How does a small helical protein grip a surface where oily side chains, flexible positive charges and exposed loop backbone lie side by side? It must cover the nonpolar patches without stripping water from polar groups that then find no partner. That is the problem posed by our target, a TetR family transcriptional regulator from Actinomycetes.

The target sequence is: MYAAYGNKEQLFRKALDRYGEGPAGYLPEAVRKPTARAVAEHLLRGAVLATTLPGRPAGCLSVQGALATGQSGEAAHKLLVEWRKQGEQRVRERFQAALDEGDLPPGTDPAALARYLFTVAYGVAVQAASGVPRERLQETVEIALRAWPA

The starting design, a minibinder of 93 residues, is: SKKELKKLALLSVENALFMIEEYGDPEYAEHYTLEAILILIAMADNEEALKEAEEIFEFALKVFKGGDATKENMEKIAKMLLKLIDEVFPGVN

Co-folded model of the target and the binder:
């Protein structure tokens, strides 16, 4: 029992690591962008594209949501929750670096900015799953980017 | 639910094929391939199903890391995924 469970957890983690590094390219590539605004642009525009593909795309956020409901078992749920927390932490750290460099205005709260960004991305995914077309979601992302701290 | 997860796995397979066929986009093709694989790993309830999921994952990695996401290879990956979906979700519609 333990050995079978451990093997599943190891394989799931390995697949999840690849999923987070390669196929979307969004989070690792986004945090390497030269400015905090470019990070936000890459992440939000990527979220719109990924969630509005023809054929009613599942999208990474829809799959994560379905697995996180506990339907897949506790181990997968726990790994996904931790994986999402790590992604948000990396963006928070990138925004802290941007603040330290003078790329973001003094007094900017990197944690709040990262949370704002992921809140918008999650909202895009929910709206896309409800059938909101890509053009409307692009408008939402442009509003969010227009409000970006100078 | 198992019904929702099966639907998502099937949609992910369809989207993976579509990304090559419509856009020639191997990065998103891999993204959707891995979504199906993650669902199958999570829902596998025996060692044979888990071993099959691992074999698909390793083959898919070889294809995508090698820049070899051709229509032929994607159809092979999709066929392997669809077979395992039927095994992992027996009698689910």
């Amino acid at each position: 029992m333990y050995a079978a469970y451990g093997n599943k957890e190891q394989l799931f983690r390995k697949a999840l690591d690849r999923y987070g590094e390669g196929p979307a390219g969004y989070l690792p590539e986004a945090v390497r962008k030269p400015t905090a605004r470019a990070v936000a642009e890459h992440l939000l525009r990527g979220a719109v594209l990924a969630t509005t593909l023809p054929g009613r795309p599942a999208g990474c956020l829809s799959v994560q949501g379905a697995l996180a409901t506990g339907q897949s078992g506790e181990a997968a749920h726990k790994l996904l929750v931790e994986w999402r927390k790590q992604g948000e932490q990396r963006v928070r750290e990138r925004f802290q670096a941007a603040l330290d460099e003078g790329d973001l205005p003094p007094g900017t709260d990197p944690a709040a900015l990262a949370r704002y960004l992921f809140t918008v991305a999650y909202g895009v995914a929910v709206q896309a799953a409800s059938g909101v077309p890509r053009e409307r979601l692009q408008e939402t992302v442009e509003i969010a980017l227009r409000a970006w701290p100078a | 639910s198992k019904k929702e997860l099966k639907k998502l796995a099937l949609l992910s397979v369809e989207n993976a094929l579509f990304m090559i066929e419509e856009y020639g986009d191997p990065e998103y093709a891999e993204h959707y391939t891995l979504e199906a694989i993650l669902i199958l790993i999570a829902m596998a309830d025996n060692e044979e199903a888990l071993k099959e999921a691992e074999e698909i994952f390793e083959f898919a990695l070889k294809v995508f890391k090698g820049g070899d996401a051709t229509k032929e290879n994607m159809e092979k990956i999709a066929k392997m995924l669809l077979k395992l979906i039927d095994e992992v979700f027996p009698g689910v519609n």

Every structure and every change in binding described here is computed rather than measured. Substitutions are always in the binder, and each variant is built on, and compared with, the best design so far, which we call the working design.

We begin with L50I in helix 3, where the leucine rests against target N7, K8 and L11. Does this variant show enhanced affinity over the starting design? No, predicted affinity is comparable, and leucine stays. Isoleucine trades target L11 for A4 while keeping the other neighbours, which suggests that either branching pattern fits here.

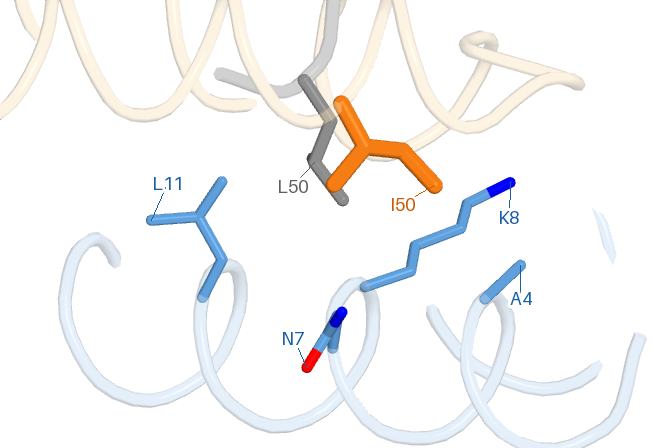
L50I is shown with target A4, N7, K8 and L11, with the old side chain gray, the new one orange and target residues blue. Dashes in these pictures mark polar contacts in a single prediction; only those that persist from model to model count as bonds in the text.

Next comes F18Y/E35Q/N46S. In helix 1, F18 grazes target P54. In helix 2, E35 hydrogen bonds to target Y19 and the backbone of C60, while loop residue N46 has no steady partner. Does this variant hold the target more tightly? By prediction, yes, and it becomes the working design. Y18 lies against target R56, and Q35 keeps the bond to Y19 while meeting target L61. Binder N15 also gains a bond to the target's P57 backbone. A neutral amide may be cheaper to bury than a carboxylate, but no single substitution can take the credit.

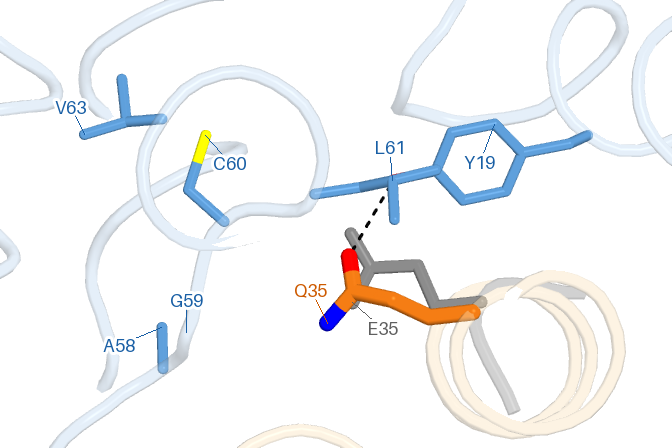
E35Q is shown with target Y19, C60, L61 and V63.

In E30D/Q35Y/F57M, the outgoing E30 of helix 2 forms a salt bridge with target R18, Q35 bonds to target Y19, and F57 of helix 3 covers target L11, K14 and A15. Does the variant retain, exceed or fall short of the working design's binding? It is predicted to fall short and is set aside. D30 keeps the bridge, M57 leaves target L11 and makes a backbone hydrogen bond to R18, and Y35 loses the bond to Y19. Binder N15 loses its bonds to the target backbone too, so the cost may be largely polar.

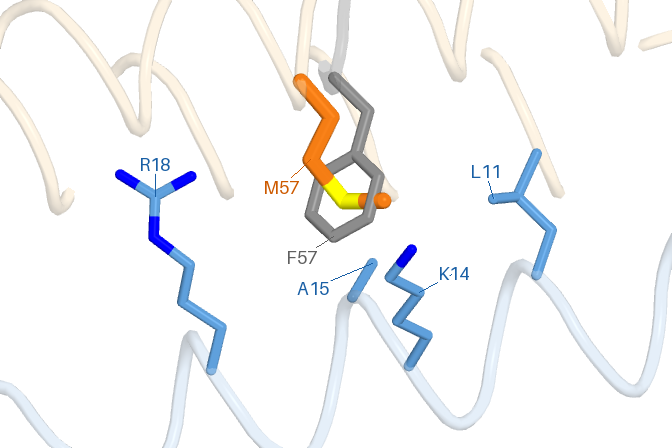
F57M is shown with target L11, K14, A15 and R18.

E27D/I39V shortens helix 2 side chains that touch target P23 and L61, respectively. Is the effect on affinity enhancing, neutral or detrimental? The computed effect is enhancing, and both are carried forward. D27 still meets P23, while V39 only brushes target L61. The contacts do not explain the gain.

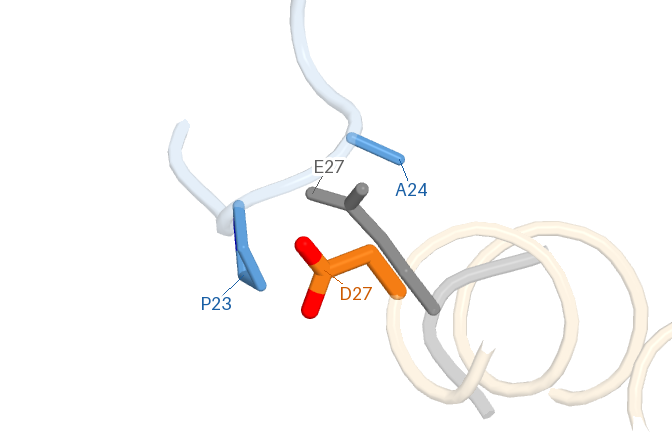
E27D is shown beside target P23 and A24.

Suppose we introduce Y18F/I20L in helix 1, where Y18 leans on target R56 and I20 makes no lasting contact. Is binding predicted to drop? No, it is predicted to stay level, and the working design stands. F18 still leans on R56, and L20 remains off the interface. The tyrosine hydroxyl therefore seems dispensable.

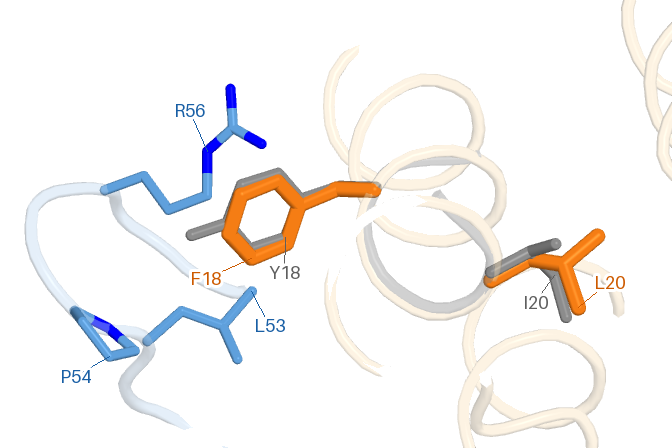
Y18F/I20L is shown with target L53, P54 and R56.

Y18K replaces that same ring beside target R56 with a flexible, positively charged chain. Is affinity enhanced? No, predicted affinity is greatly diminished. K18 scarcely reaches target G55, the binder shifts, and binder L8 leaves target G59 and Q64. Tyrosine and phenylalanine both offer arginine a flat face, whereas lysine offers none and probably repels it.

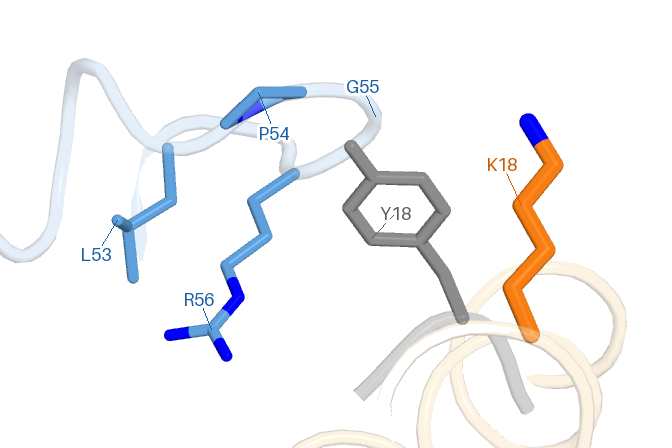
Y18K is shown with target L53, P54, G55 and R56.

Consider L11E/H31V. Binder L11, in helix 1, sits on target P57 and A58, and H31, in helix 2, on target Y19 and A24. Does the variant hold on more tightly? Seemingly not; its modelled grip loosens sharply. V31 keeps the histidine's partners and adds target P23, but E11 hardly reaches P57 and the binder moves. A charge may be poorly suited to covering proline, though the valine could share the blame.

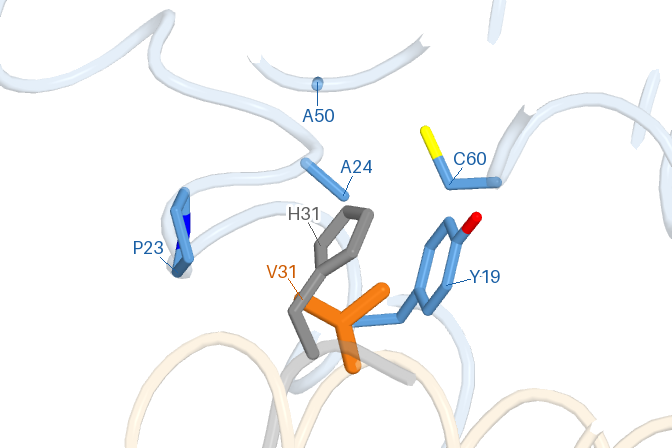
H31V is shown with target Y19, P23 and A24.

L11E/D27P/A42I again removes the leucine over target P57, along with D27 beside target P23 and helix 2 residue A42, whose backbone bonds to target K8. Does binding match, exceed or fall short of the working design's? It falls short in the prediction. E11 and P27 keep their proline neighbours, and I42 adds target F12 and A76, yet binder N15 loses its bond to the target's A58 backbone. The recurring glutamate is a suspect, although it is not tested alone.

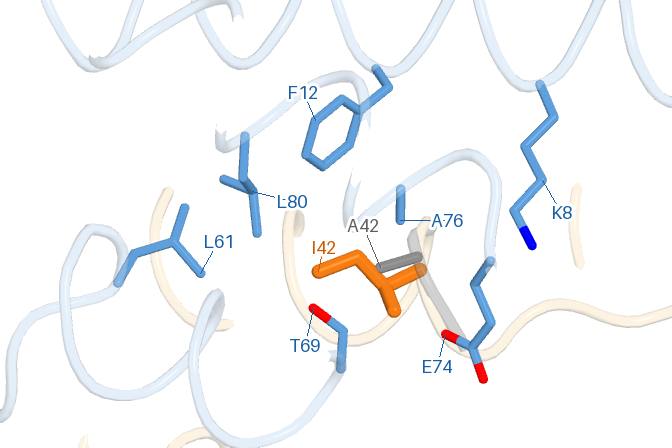
A42I is shown with target K8, F12 and A76.

L11K/D45Q/K65R puts the opposite charge over target P57. It also replaces loop residue D45, which skims target S72, and K65 of helix 3, which lies against the similarly charged target R18. Is this enhancing, neutral or detrimental? It is predicted to be strongly detrimental. K11 only grazes P57, Q45 has no steady partner, and R65 remains near R18. Variants with either charge at binder position 11 fare worse, suggesting a need for a nonpolar side chain.

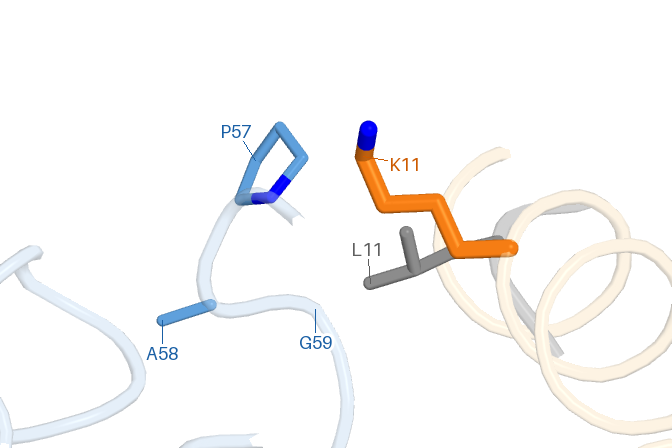
L11K is shown with target P57, A58 and G59.

Assume L5A trims the helix 1 leucine that now touches target A68. Is binding predicted to drop? No, it is predicted to rise, and alanine joins the working design. A5 meets target A66, binder L8 gains target L61, and binder A42 gains target L67, although Q35 leaves target L61. The smaller side chain plausibly lets this target loop settle against the binder's helices.

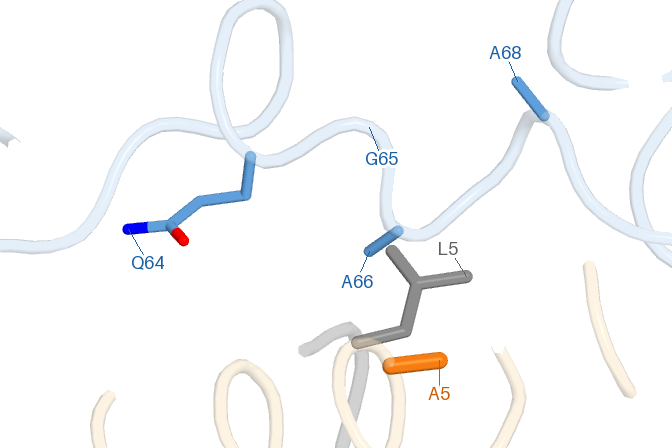
L5A is shown with target Q64, G65, A66 and A68.

In Y23R/A42L, the old Y23 of helix 1 brushes target P54, and A42 nestles against target F12 and L67. Does the variant show enhanced affinity? No, computed affinity is diminished. R23 engages P54, and L42 exchanges L67 for target T69 and A76, but binder A5, L8 and Y18 lose contacts. Both variants that enlarge position 42 do worse, hinting at crowding, though neither isolates it.

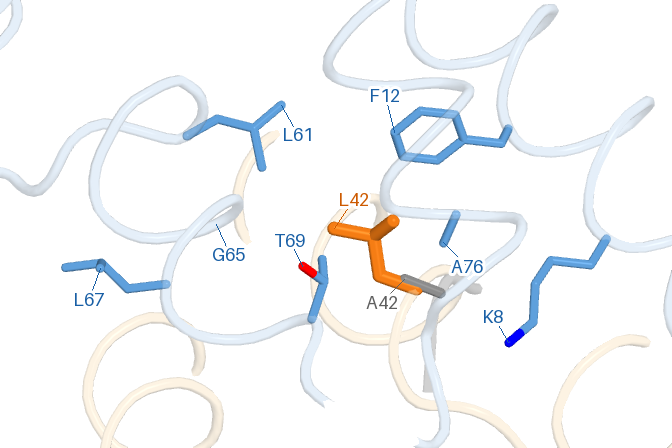
A42L is shown with target F12, L67, T69 and A76.

A5L/D27S/M43E restores leucine where A5 meets target A66, changes D27 beside target P23, and replaces the helix 2 methionine on target S72. Does it grip more tightly? Seemingly not; the predicted hold is far weaker. L5 returns to target A68, S27 stays on P23, and E43 bonds to the target's A76 backbone. Undoing L5A probably contributes, and the new hydrogen bond may not repay the cost of taking water from a charge.

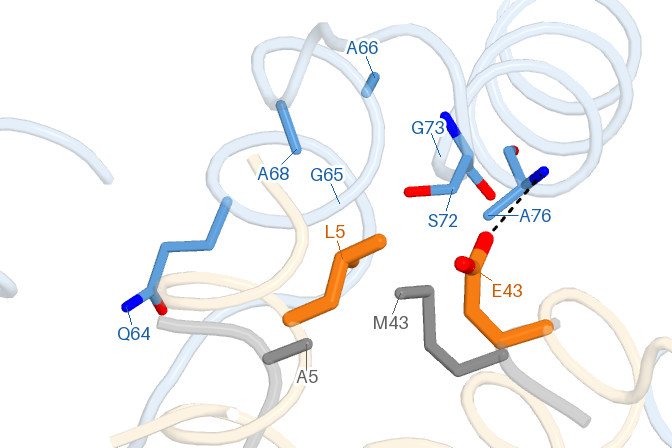
A5L/M43E is shown with target A66, A68, S72 and A76.

E54D shortens a helix 3 glutamate lying against target L11. Does it retain, exceed or fall short of the working design's binding? It retains it, by prediction, and is not adopted. D54 still touches that leucine, while binder L50 and F57 let go of it, so this patch appears forgiving.

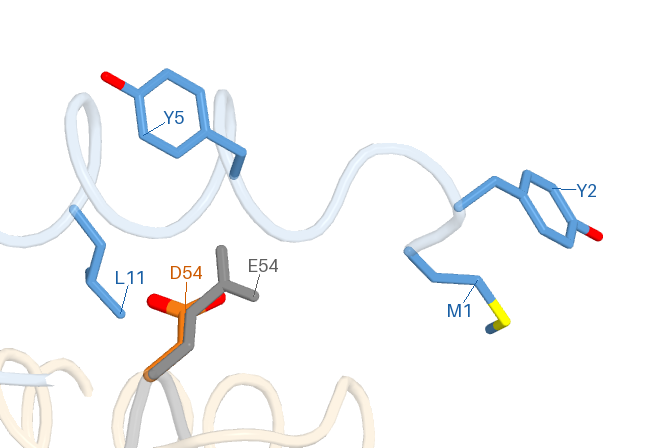
E54D is shown with target M1, Y2, Y5 and L11.

Now take N15K/E30Q. N15, in helix 1, touches target L53 and hydrogen bonds to R56 and the backbone of P57 and A58, while E30 pairs with target R18. Is the effect enhancing, neutral or detrimental? The modelled effect is severely detrimental. K15 bonds to the target's G55 backbone instead, and Q30 reduces the salt bridge to a hydrogen bond. Lysine cannot both donate and accept hydrogen bonds as the short amide does, which likely matters, but the lost charge pair may matter too.

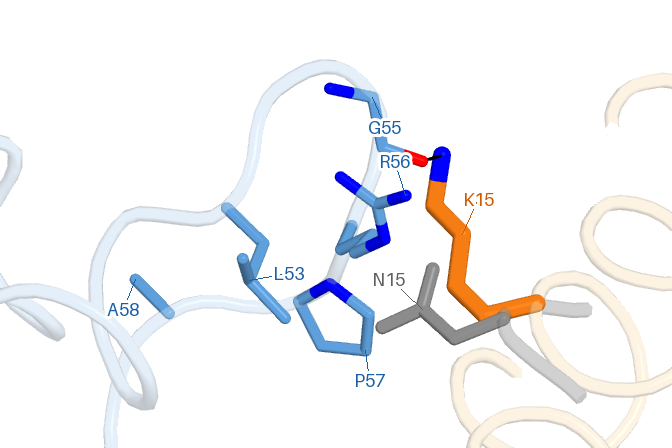
N15K is shown with target L53, G55, R56, P57 and A58.

Imagine S1T/I41W, where the terminal S1 skims target G65, A66 and T69, and I41 of helix 2 fits against target L11 and F12. Is binding predicted to drop? Yes, steeply. T1 has no steady contact, W41 leaves target L11 to lie on K8, F12 and A76, and binder A42 swaps its backbone bond to K8 for one to target G73. The indole is probably too bulky to preserve the original seating.

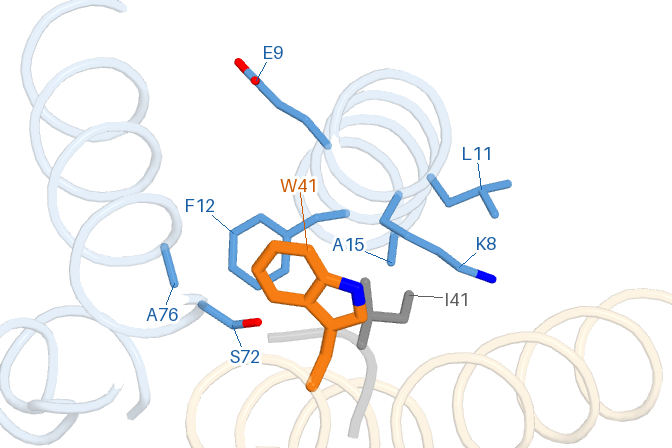
I41W is shown with target K8, L11, F12 and A76.

F57V removes the helix 3 ring that covers target L11, K14 and A15. Is affinity enhanced over the working design? No, it is computed to be comparable, so phenylalanine stays. Valine still reaches target L11 and K14, suggesting that a modest nonpolar group suffices.

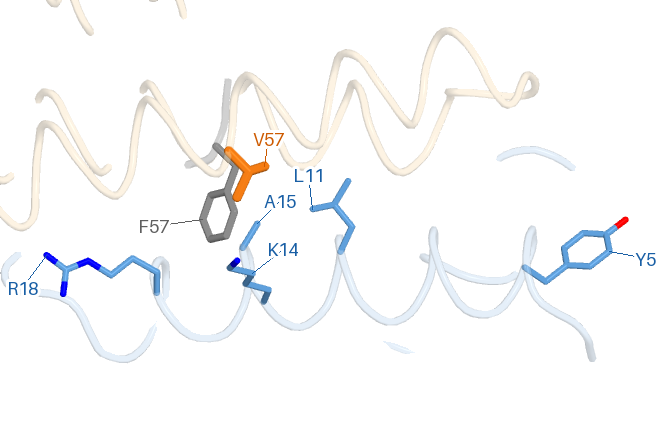
F57V is shown with target L11, K14, A15 and R18.

E58D alters a helix 3 residue with no lasting target partner. Does this variant hold on more tightly? Seemingly not; its predicted grip stays similar, and it is not kept. D58 only brushes target K14, as might be expected at the margin of the interface.

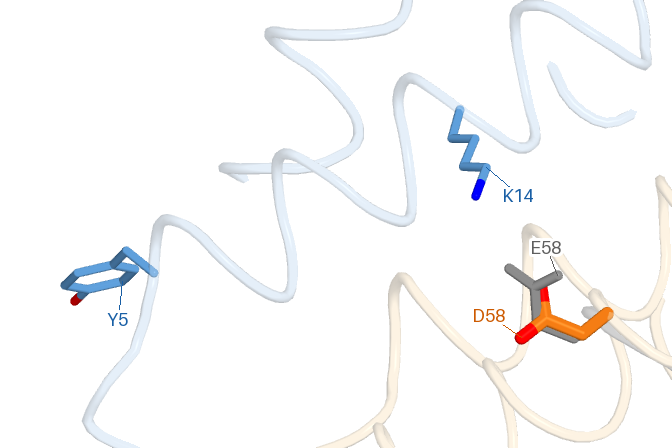
E58D is shown with target Y5 and K14.

E54R reverses the charge of the glutamate beside target L11. Does it match, exceed or fall short of the working design? Predicted binding is about matched, and glutamate stays. R54 rests on the same leucine. Since glutamate, aspartate and arginine all serve, charge seems to count for little here.

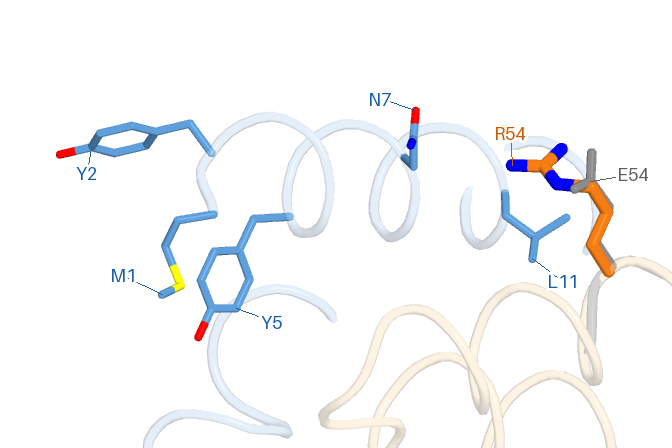
E54R is shown with target Y5, N7 and L11.

The best design overall carries L5A/F18Y/E27D/E35Q/I39V/N46S. It is predicted to bind far better than the start, and its interface is modelled with confidence.

Its sequence is: SKKEAKKLALLSVENALYMIEEYGDPDYAEHYTLQAILVLIAMADSEEALKEAEEIFEFALKVFKGGDATKENMEKIAKMLLKLIDEVFPGVN

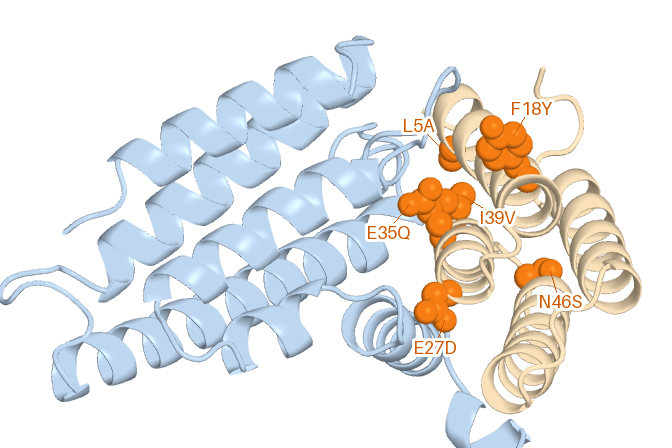
The final complex is shown with the target pale blue, the binder pale orange and the substituted side chains as orange spheres.

What, then, does this target want? Along helix 1, the predictions favor a small alanine at position 5, a nonpolar residue at 11 over target P57, asparagine at 15 to bond with the loop backbone, and an aromatic ring at 18 against target R56. Binder L8 and E14 also engage this loop, though neither is varied.

Along helix 2, they favor a design with Q35 bonded to target Y19, E30 paired with target R18, the shorter D27 and V39, and compact nonpolar residues at 41 and 42 beside target F12. Binder L34 and L38, also unvaried, supply the central packing. Helix 3 is more permissive, accepting other nonpolar residues at 50 and 57 and either charge at 54.

The predictions disfavor charge at binder position 11, lysine at 15 or 18, and added bulk at 5, 41 or 42. Of these warnings, those at 5 and 18 rest on single substitutions, while the others are inferred from variants that change several residues together.